# Editing a nanobody against inosine/xanthosine triphosphatase

The target was inosine/xanthosine triphosphatase from Bacillales: MKFVIGSTNKAKVKAARTIIDEHFPSSELFEVKVPSGVKDQPFGDEETRTGALNRAMNASAEIDGAIGIGLEGGVRMLGDEMFVCNWGAIVTPSGKTFTAAGAQIPLPKRIATELQRGRELGVVVDEYFKASGIRQNEGAIGMFTAHVVTRDLLFEHVMQLLIGQLTYSQNDQ

The starting nanobody, numbered sequentially rather than by an antibody scheme, was: QVQLVESGGALVQPGGSLRLSCAASGFTVSDYNMRWYRQAPGKEREWVAGMAGDTGFKSYEDSVKGRFTISRDDARNTVYLQMNSLKPEDTAVYYCNVNIDKNYWGQGTQVTVSS

Predicted structure:
């Protein structure tokens, strides 16, 4: 069984490898950089999910007979609050698609205001924590949960949801 | 035997429209992920559009979004690429693709956009 993740991001690849190795120990995982077909920072669940699906679709074409994986981060509004959001997708050679949303938490209003002014999340988060004397490489989810939820845990859980749906689909045959 | 046959390539003026067809045999197009690629002279083959088998989810490369539409006719076992507002940079050989046990490609159809 062959998997291809449409990203070279170390945290995403590590999470995919960990969960795939646990459930499919004889499988191979390849990584490839592919376009998302959406903005670099997707806005809204629909755009973020589309990015994940595009990455999975593109990745699945790179290796003969491979299952494609896409993971995409973005932000979304729920009412007047802005949330960090994440989406994952799997695309199989047999034409099946699976998607899953990751955990979402609200961003501080100061950060949300800067993003609505067109600033990039990574830059704004870096400035926010530099002013507080705290610097970590965990992304928004890790930083705003005081590291109770790490980036690794976030992506692993999305991968578990995807692999679970794939496994259910194979057993329901 | 899996076969893909593209057709509909032509010479068109900028701003024109063209519909490409990919007639498939040896498999059912709605059971697999169908894709369009293109290759301009001296460039690598690049992804243009895709359509997922089960959901019909459509995906597009950024430069063609809003101008190109992928679709399929399951009764004819055929995939289409409707290309509107064509630009000179859309000039390429267009290929239909499916990845089953391996990647299958058609022979391609030439699209030329020139005044």
């Amino acid at each position: 069984m062959k998997f291809v993740i449409g990203s070279t991001n170390k945290a995403k690849v590590k999470a995919a490898r960990t969960i795939i190795d646990e459930h499919f120990p004889s499988s191979e995982l390849f990584e490839v950089k592919v376009p998302s077909g959406v903005k670099d920072q997707p806005f809204g669940d629909e755009e973020t999910r589309t990015g994940a699906l595009n990455r999975a679709m593109n990745a699945s074409a790179e290796i003969d007979g491979a299952i494609g994986i896409g993971l995409e981060g973005g932000v979304r509004m729920l009412g007047d609050e802005m949330f960090v959001c994440n989406w994952g997708a799997i695309v199989t050679p047999s034409g099946k698609t699976f998607t899953a949303a990751g955990a979402q938490i609200p961003l501080p209003k100061r950060i949300a205001t800067e993003l609505q002014r067109g600033r990039e999340l990574g830059v704004v988060v870096d400035e926010y924590f530099k002013a507080s004397g705290i610097r970590q490489n965990e992304g928004a989810i890790g930083m705003f949960t005081a590291h109770v939820v790490t980036r690794d845990l976030l992506f692993e859980h999305v991968m578990q949801l995807l692999i679970g749906q794939l496994t259910y689909s194979q057993n329901d045959q | 035997q899996v076969q893909l046959v593209e057709s509909g390539g032509a010479l068109v003026q900028p701003g024109g429209s063209l519909r490409l067809s990919c007639a498939a045999s040896g498999f059912t197009v709605s059971d697999y992920n169908m894709r369009w690629y293109r290759q301009a002279p001296g460039k690598e083959r690049e992804w243009v559009a895709g359509m997922a088998g089960d959901t019909g989810f459509k995906s597009y490369e950024d430069s063609v979004k809003g101008r190109f539409t992928i679709s399929r006719d399951d009764a004819r076992n055929t995939v289409y690429l409707q290309m509107n507002s064509l630009k000179p940079e859309d000039t390429a050989v267009y290929y239909c693709n499916v990845n089953i046990d391996k990647n299958y490609w058609g022979q391609g159809t030439q699209v030329t956009v020139s005044s």

All structures and binding effects below were computed, not measured, so however plausible they seem, they remain predictions.

Design 1. Relative to the starting design, A52L made the nanobody a better predicted binder of the target. Ala52, in the binder's CDR2, had only grazed the target's Met57 and Thr97. Leucine rested against both and also reached Val91. Met57 lies on a helix and the other two on strands, and the longer nonpolar side chain probably filled space between them that alanine had left empty. Elsewhere, the binder's Ser59 gained a hydrogen bond to target Asn54, while its Asn33 lost contact with Met57. This design became the incumbent, the best so far and the base for the next edit.

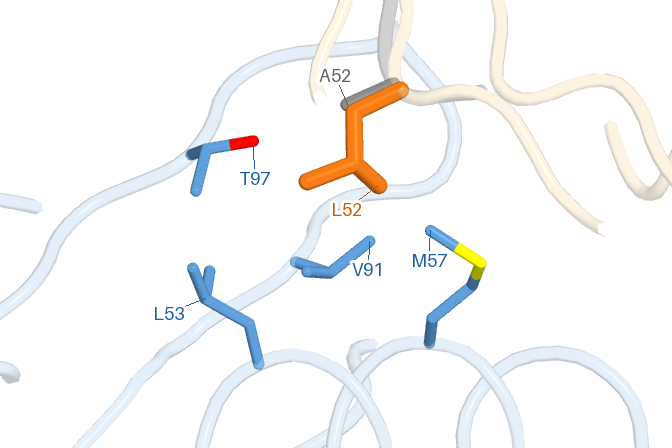
A52L beside target Leu53, Met57, Val91 and Thr97, with the old side chain gray, the new one orange and the target's residues blue. Here and below, any dashes link polar atoms that lie close in one sampled model; the description keeps to bonds found in a majority of the models.

Design 2. D54Y rendered the binder far less potent in predicted binding. Asp54, in CDR2, had lain along the target's Gly95, Lys96 and Thr97, hydrogen bonding to both the backbone and side chain of Thr97 and making a main-chain hydrogen bond with Gly95. With tyrosine, no reliable model of the complex emerged, so its contacts were unknown. A bulky ring probably could not replace a short carboxylate that accepted hydrogen bonds so close to the strand. Asp54 stayed.

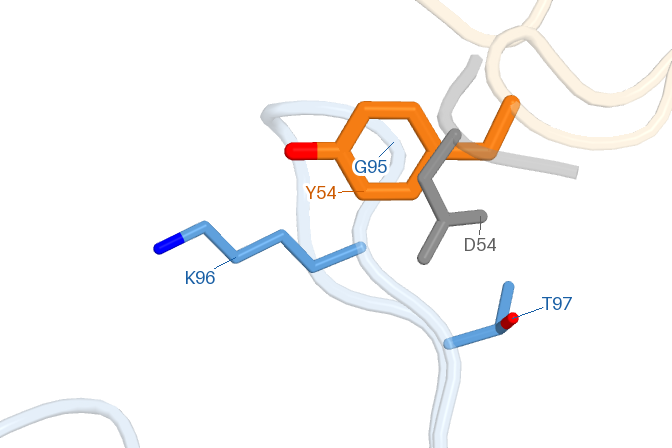
D54Y with target Gly95, Lys96 and Thr97.

Design 3. The edit was N99A, and the binder's predicted hold on the target became far looser. Asn99, in CDR3, had hydrogen bonded to the target backbone at Ser60, Ile63 and Gly65 and leaned against Asp64, where a helix gives way to a loop. An amide can both donate and accept hydrogen bonds, which suits exposed backbone, whereas alanine's methyl group does neither. The variant could not be placed on the target with confidence, suggesting that this network anchored CDR3. The edit was dropped.

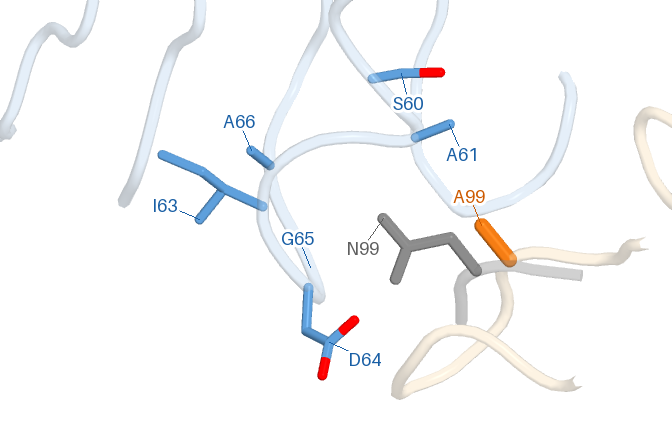
N99A with target Ser60, Ala61, Ile63, Asp64, Gly65 and Ala66.

Design 4. The S59R variant was predicted to associate with the target far less readily than the incumbent. Ser59, in CDR2, had hydrogen bonded to target Asn54. Arginine gave up that bond, lay against target Leu53 and brought its positive charge near target Arg49. Although the binder's Arg35 and Asn103 gained contacts, its Leu52 slipped off Val91, Phe57 off Thr50 and Asn99 off Asp64. The long side chain probably disturbed the fit along the helix, with charge repulsion adding to the cost. Ser59 was retained.

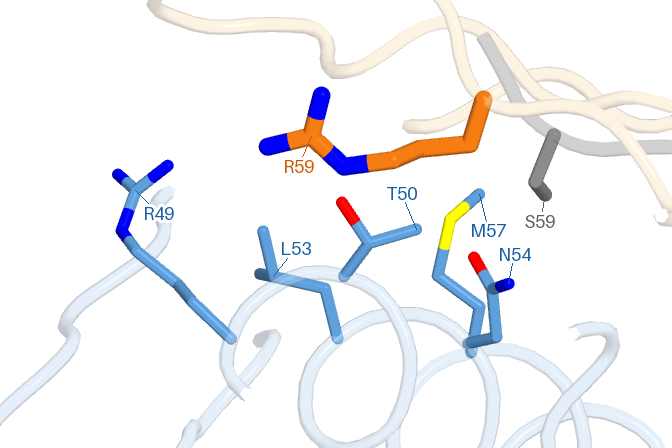
S59R with target Arg49, Thr50, Leu53, Asn54 and Met57.

Design 5. With R35V in place, the incumbent remained by far the better predicted binder. Arg35, in CDR1, had reached the target helix, hydrogen bonding to Ser60 and the backbone of Met57 while resting on Ala61. The valine variant yielded no trustworthy complex. Valine is short and has no side-chain hydrogen bond donors, so it presumably could neither span the gap nor satisfy those partners. Arg35 stayed.

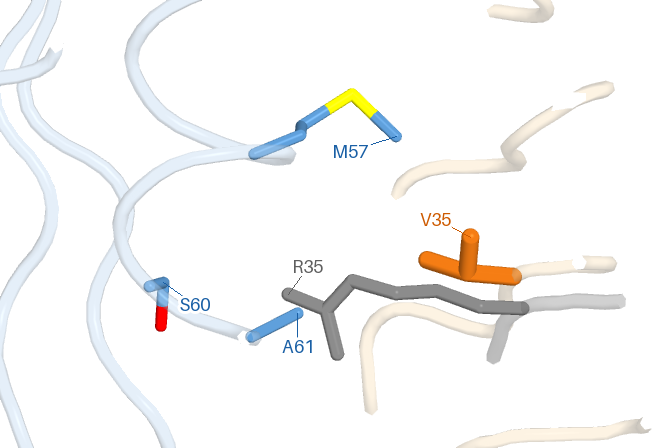
R35V with target Met57, Ser60 and Ala61.

Design 6. Y32H boosted predicted affinity for the target. Tyr32, in CDR1, had rested against the target's loop residues Pro93 and Ser94. Histidine traded that packing for a hydrogen bond to the backbone of Pro93. Its smaller ring carries a nitrogen able to donate to a carbonyl oxygen, which may have suited this turn better than tyrosine's broad face. The design became the incumbent, carrying A52L/Y32H.

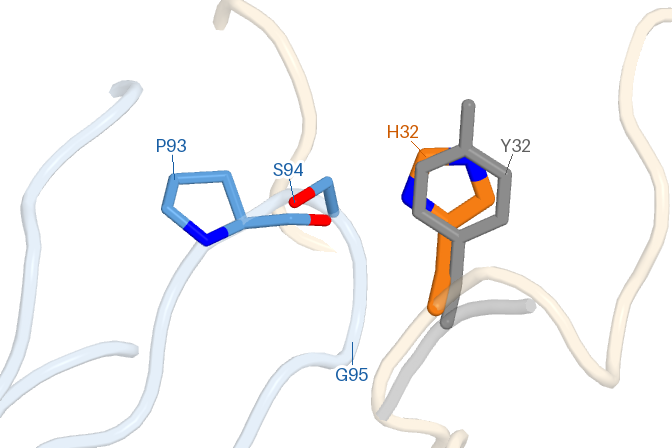
Y32H with target Pro93, Ser94 and Gly95.

Design 7. Relative to the incumbent, N33H/G53A/F57W made the nanobody a better binder in the predictions. In CDR1, Asn33 had hydrogen bonded to the backbone of target Thr92. Histidine kept that bond, added one to the Lys96 backbone and nestled against Met57, Val91, Gly95 and Lys96. In CDR2, Ala53 sat against target Gly95, which glycine had only brushed. Trp57 covered target Thr50 and Leu53 as phenylalanine had, though without touching Met57.

The binder's framework Tyr37 also gained a hydrogen bond to target Asn58 and contact with Ala61, and its Arg35 settled against Met57. In exchange, its Leu52 left Val91, and its Asp31 and Asp54 lost their main-chain bonds to Gly95. His33 showed the largest change in contacts, but the gain could not be assigned to any single edit. All three were carried into the new incumbent.

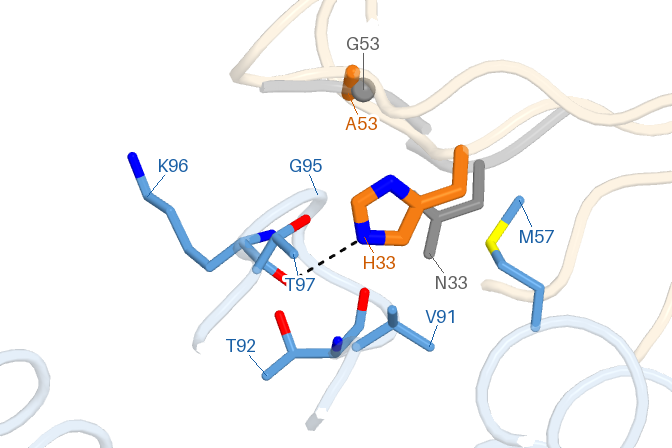
N33H/G53A with target Met57, Val91, Thr92, Gly95, Lys96 and Thr97.

Design 8. S59Y rendered the binder much less potent in predicted binding. The edit replaced the serine that hydrogen bonded to target Asn54, and no dependable bound structure resulted. Tyrosine also has a hydroxyl, but holds it much farther from the backbone. Since neutral tyrosine and charged arginine both fared badly here, size and the loss of serine's short hydrogen bond offered a likelier shared explanation than charge. The incumbent stood.

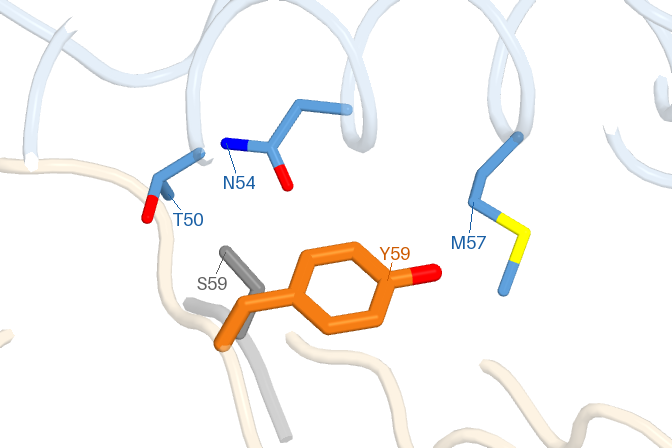
S59Y with target Thr50, Asn54 and Met57.

Design 9. The edits were H33W/D54G/K102R, and the predicted hold on the target was far looser. His33 had fitted between the target's helix and strands, Asp54 had hydrogen bonded to target Thr97, and Lys102, in CDR3, had lain against target Asp64. The variant gave no convincing complex. Tryptophan may have been too large, and glycine removed the carboxylate altogether, while arginine at least preserved lysine's charge. Their separate effects were unknown, and none was kept.

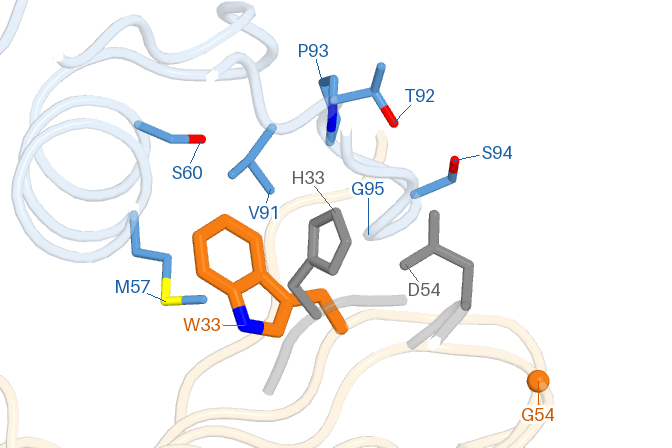
H33W/D54G with target Met57, Ser60, Val91, Thr92, Pro93, Ser94 and Gly95.

Design 10. The I100Y variant was predicted to associate less readily than the incumbent. Ile100, in CDR3, had only skimmed target Gly65 and Pro93, and tyrosine did no more. The losses fell on its neighbors in the binder: Asn99 lost its hydrogen bond to the side chain of target Ser60, and Asp101 its main-chain bond to Gly65. The ring may have nudged the loop out of position without adding useful contact. Ile100 stayed.

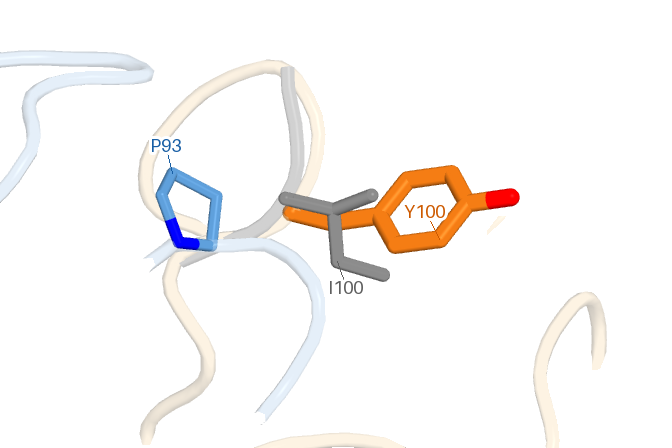
I100Y with target Pro93.

Design 11. N99H left the incumbent the better predicted binder by a wide margin. Instead of asparagine's hydrogen bonds to target Ser60, Ile63 and Gly65, histidine lay against Pro93 and Gly95 and bonded to their backbone, and the whole binder shifted. Its Trp47 and Leu52 found new contacts, but His32 lost its bond to Pro93, and His33 lost Val91 and its bond to Thr92. Together with N99A, this suggested that the site needed the particular shape and bonding pattern of asparagine's amide. The edit was discarded.

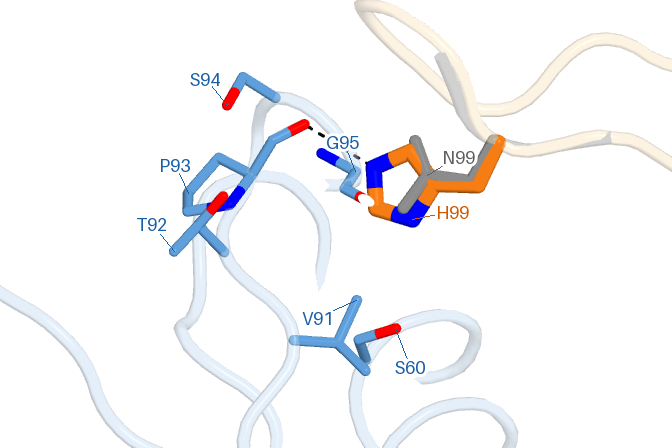
N99H with target Ser60, Val91, Thr92, Pro93, Ser94 and Gly95, the old binder laid onto the new pose.

Design 12. H33N/A53G/N103Q severely compromised predicted affinity. Back at position 33, asparagine kept only the bond to the target's Thr92 backbone, and Gly53 scarcely reached target Gly95. In CDR3, Gln103 preserved the bonds to target Ala61 and Asp64 but lost Asn103's bond to the Ser60 backbone and its packing against Ala61. The binder's Leu52 and Asp54 recovered earlier contacts, while its Tyr37 let go of Asn58 and Ala61, and its Trp47 of Asn54. The result was consistent with His33 and Ala53 being useful, but the longer amide at 103 might equally have done the damage. The incumbent was unchanged.

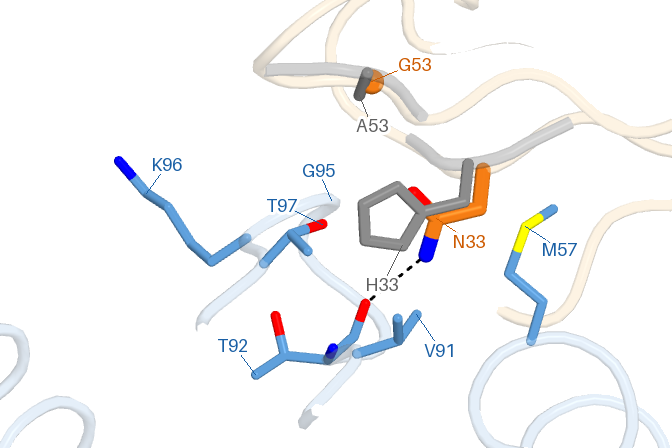
H33N/A53G with target Met57, Val91, Thr92, Gly95, Lys96 and Thr97.

Design 13. Relative to the incumbent, W57S made the nanobody a poorer predicted binder. Trp57 had covered Thr50 and Leu53 on the target helix, whereas serine made no lasting contact. The binder's Asp54 regained its main-chain bond to Gly95, but its Lys65 lost a bond to the Gly37 backbone and its Asn99 the bond to the Ser60 side chain. A broad aromatic side chain probably helped by burying nonpolar surface, though the penalty was milder than for edits at 35, 54 or 99. Trp57 stayed.

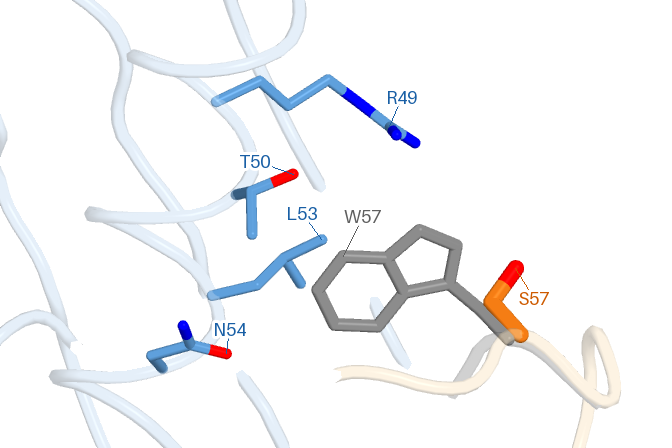
W57S with target Arg49, Thr50, Leu53 and Asn54.

Design 14. D54I rendered the binder far less potent in the predictions. Isoleucine lost aspartate's hydrogen bonds to target Thr97 and its packing along the strand, keeping only a glancing contact with Gly95. The binder's His33 also lost Met57 and its packing against Lys96, and its Asp101 lost the bond to Gly65. A new hydrogen bond from binder Trp47 to target Asn58 did not compensate. Isoleucine is much closer to aspartate in size than tyrosine is, so the missing carboxylate seemed to matter, beyond any problem of bulk. The edit was dropped.

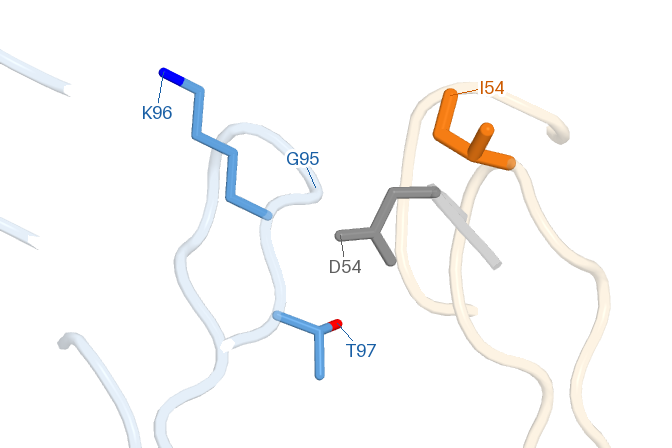
D54I with target Gly95, Lys96 and Thr97.

Design 15. The edit was H33R, and the predicted hold became much looser. His33 had sat among target Met57, Val91, Gly95 and Lys96 while bonding to the backbone of Thr92 and Lys96. With arginine, the binding pose could not be established. Arginine is a capable hydrogen bond donor, but its length and charge probably suited this partly nonpolar site poorly, whereas the compact asparagine and histidine had both been accommodated. His33 was retained.

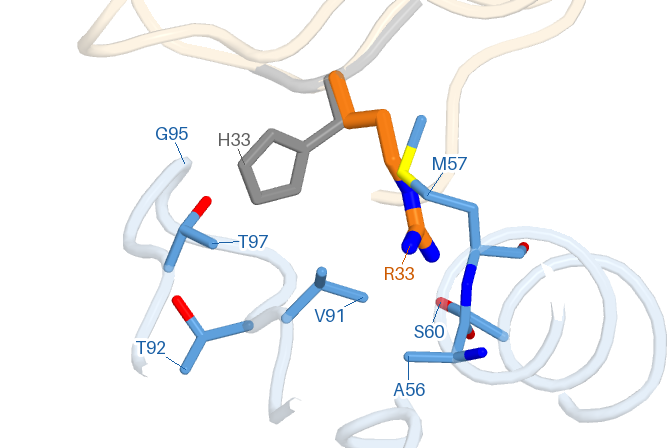
H33R with target Ala56, Met57, Ser60, Val91, Thr92, Gly95 and Thr97, the variant laid onto the earlier design's pose.

Design 16. The D31Q/D54S/N97Q variant was predicted to associate far less readily than the incumbent. Position 31, in CDR1, only grazed target Ser94 and Gly95 before and after, and position 97, in CDR3, likewise only grazed Ala61. Ser54, however, lost aspartate's hydrogen bonds to target Thr97 and made just faint contact with it and Gly95. The binder's His33 lost its packing against Met57 and Lys96, and its Tyr37 the bond to Asn58. The resemblance to D54I made D54S the likeliest cause, although it was not tested alone. None of these edits was kept.

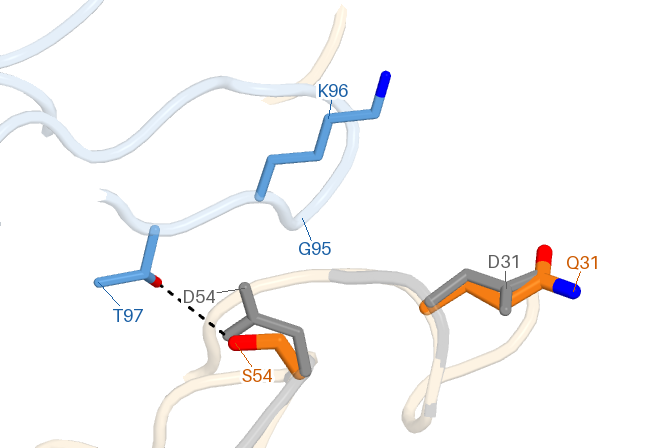
D54S/D31Q with target Gly95, Lys96 and Thr97.

The best overall was design 7, which carried Y32H/N33H/A52L/G53A/F57W. It had a confidently modelled interface and was predicted to bind far better than the starting nanobody.

Its sequence was: QVQLVESGGALVQPGGSLRLSCAASGFTVSDHHMRWYRQAPGKEREWVAGMLADTGWKSYEDSVKGRFTISRDDARNTVYLQMNSLKPEDTAVYYCNVNIDKNYWGQGTQVTVSS

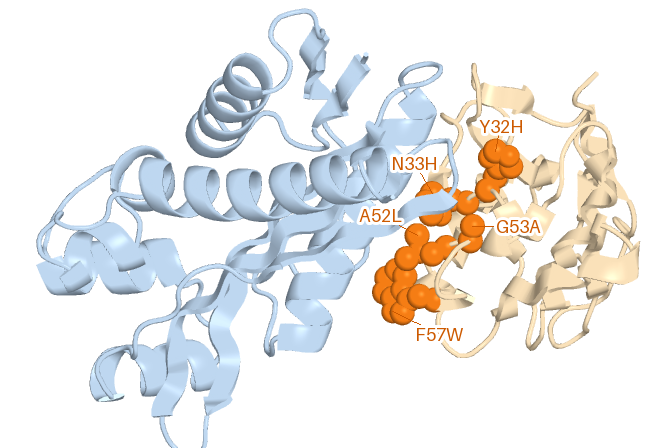
The whole final complex, with the target pale blue, the binder pale orange and the side chains that differ from the start as orange spheres.

The predictions favored a binder that held this target through well-placed polar side chains, many of them bonding to its backbone. Three binder positions stood out: Arg35 reaching the helix at Met57 and Ser60, Asp54 bonding to the strand at Thr97, and Asn99 gripping the helix end and loop from Ser60 to Gly65. The models also preferred compact polar residues at 32, 33 and 59, namely histidines against the target's Pro93 turn and adjoining strands, and a serine facing its Asn54.

Around these, the predictions favored nonpolar cover, with binder Leu52 against target Met57 and Thr97 and an aromatic residue at binder position 57 over target Thr50 and Leu53. Binder Ala53, Tyr37, Trp47 and Asn103 added contacts whose individual worth was not isolated. The predictions argued against replacing the three polar anchors, putting long or bulky side chains at binder positions 33 and 59, bringing positive charge near target Arg49, or enlarging Ile100, where extra bulk gained no contact.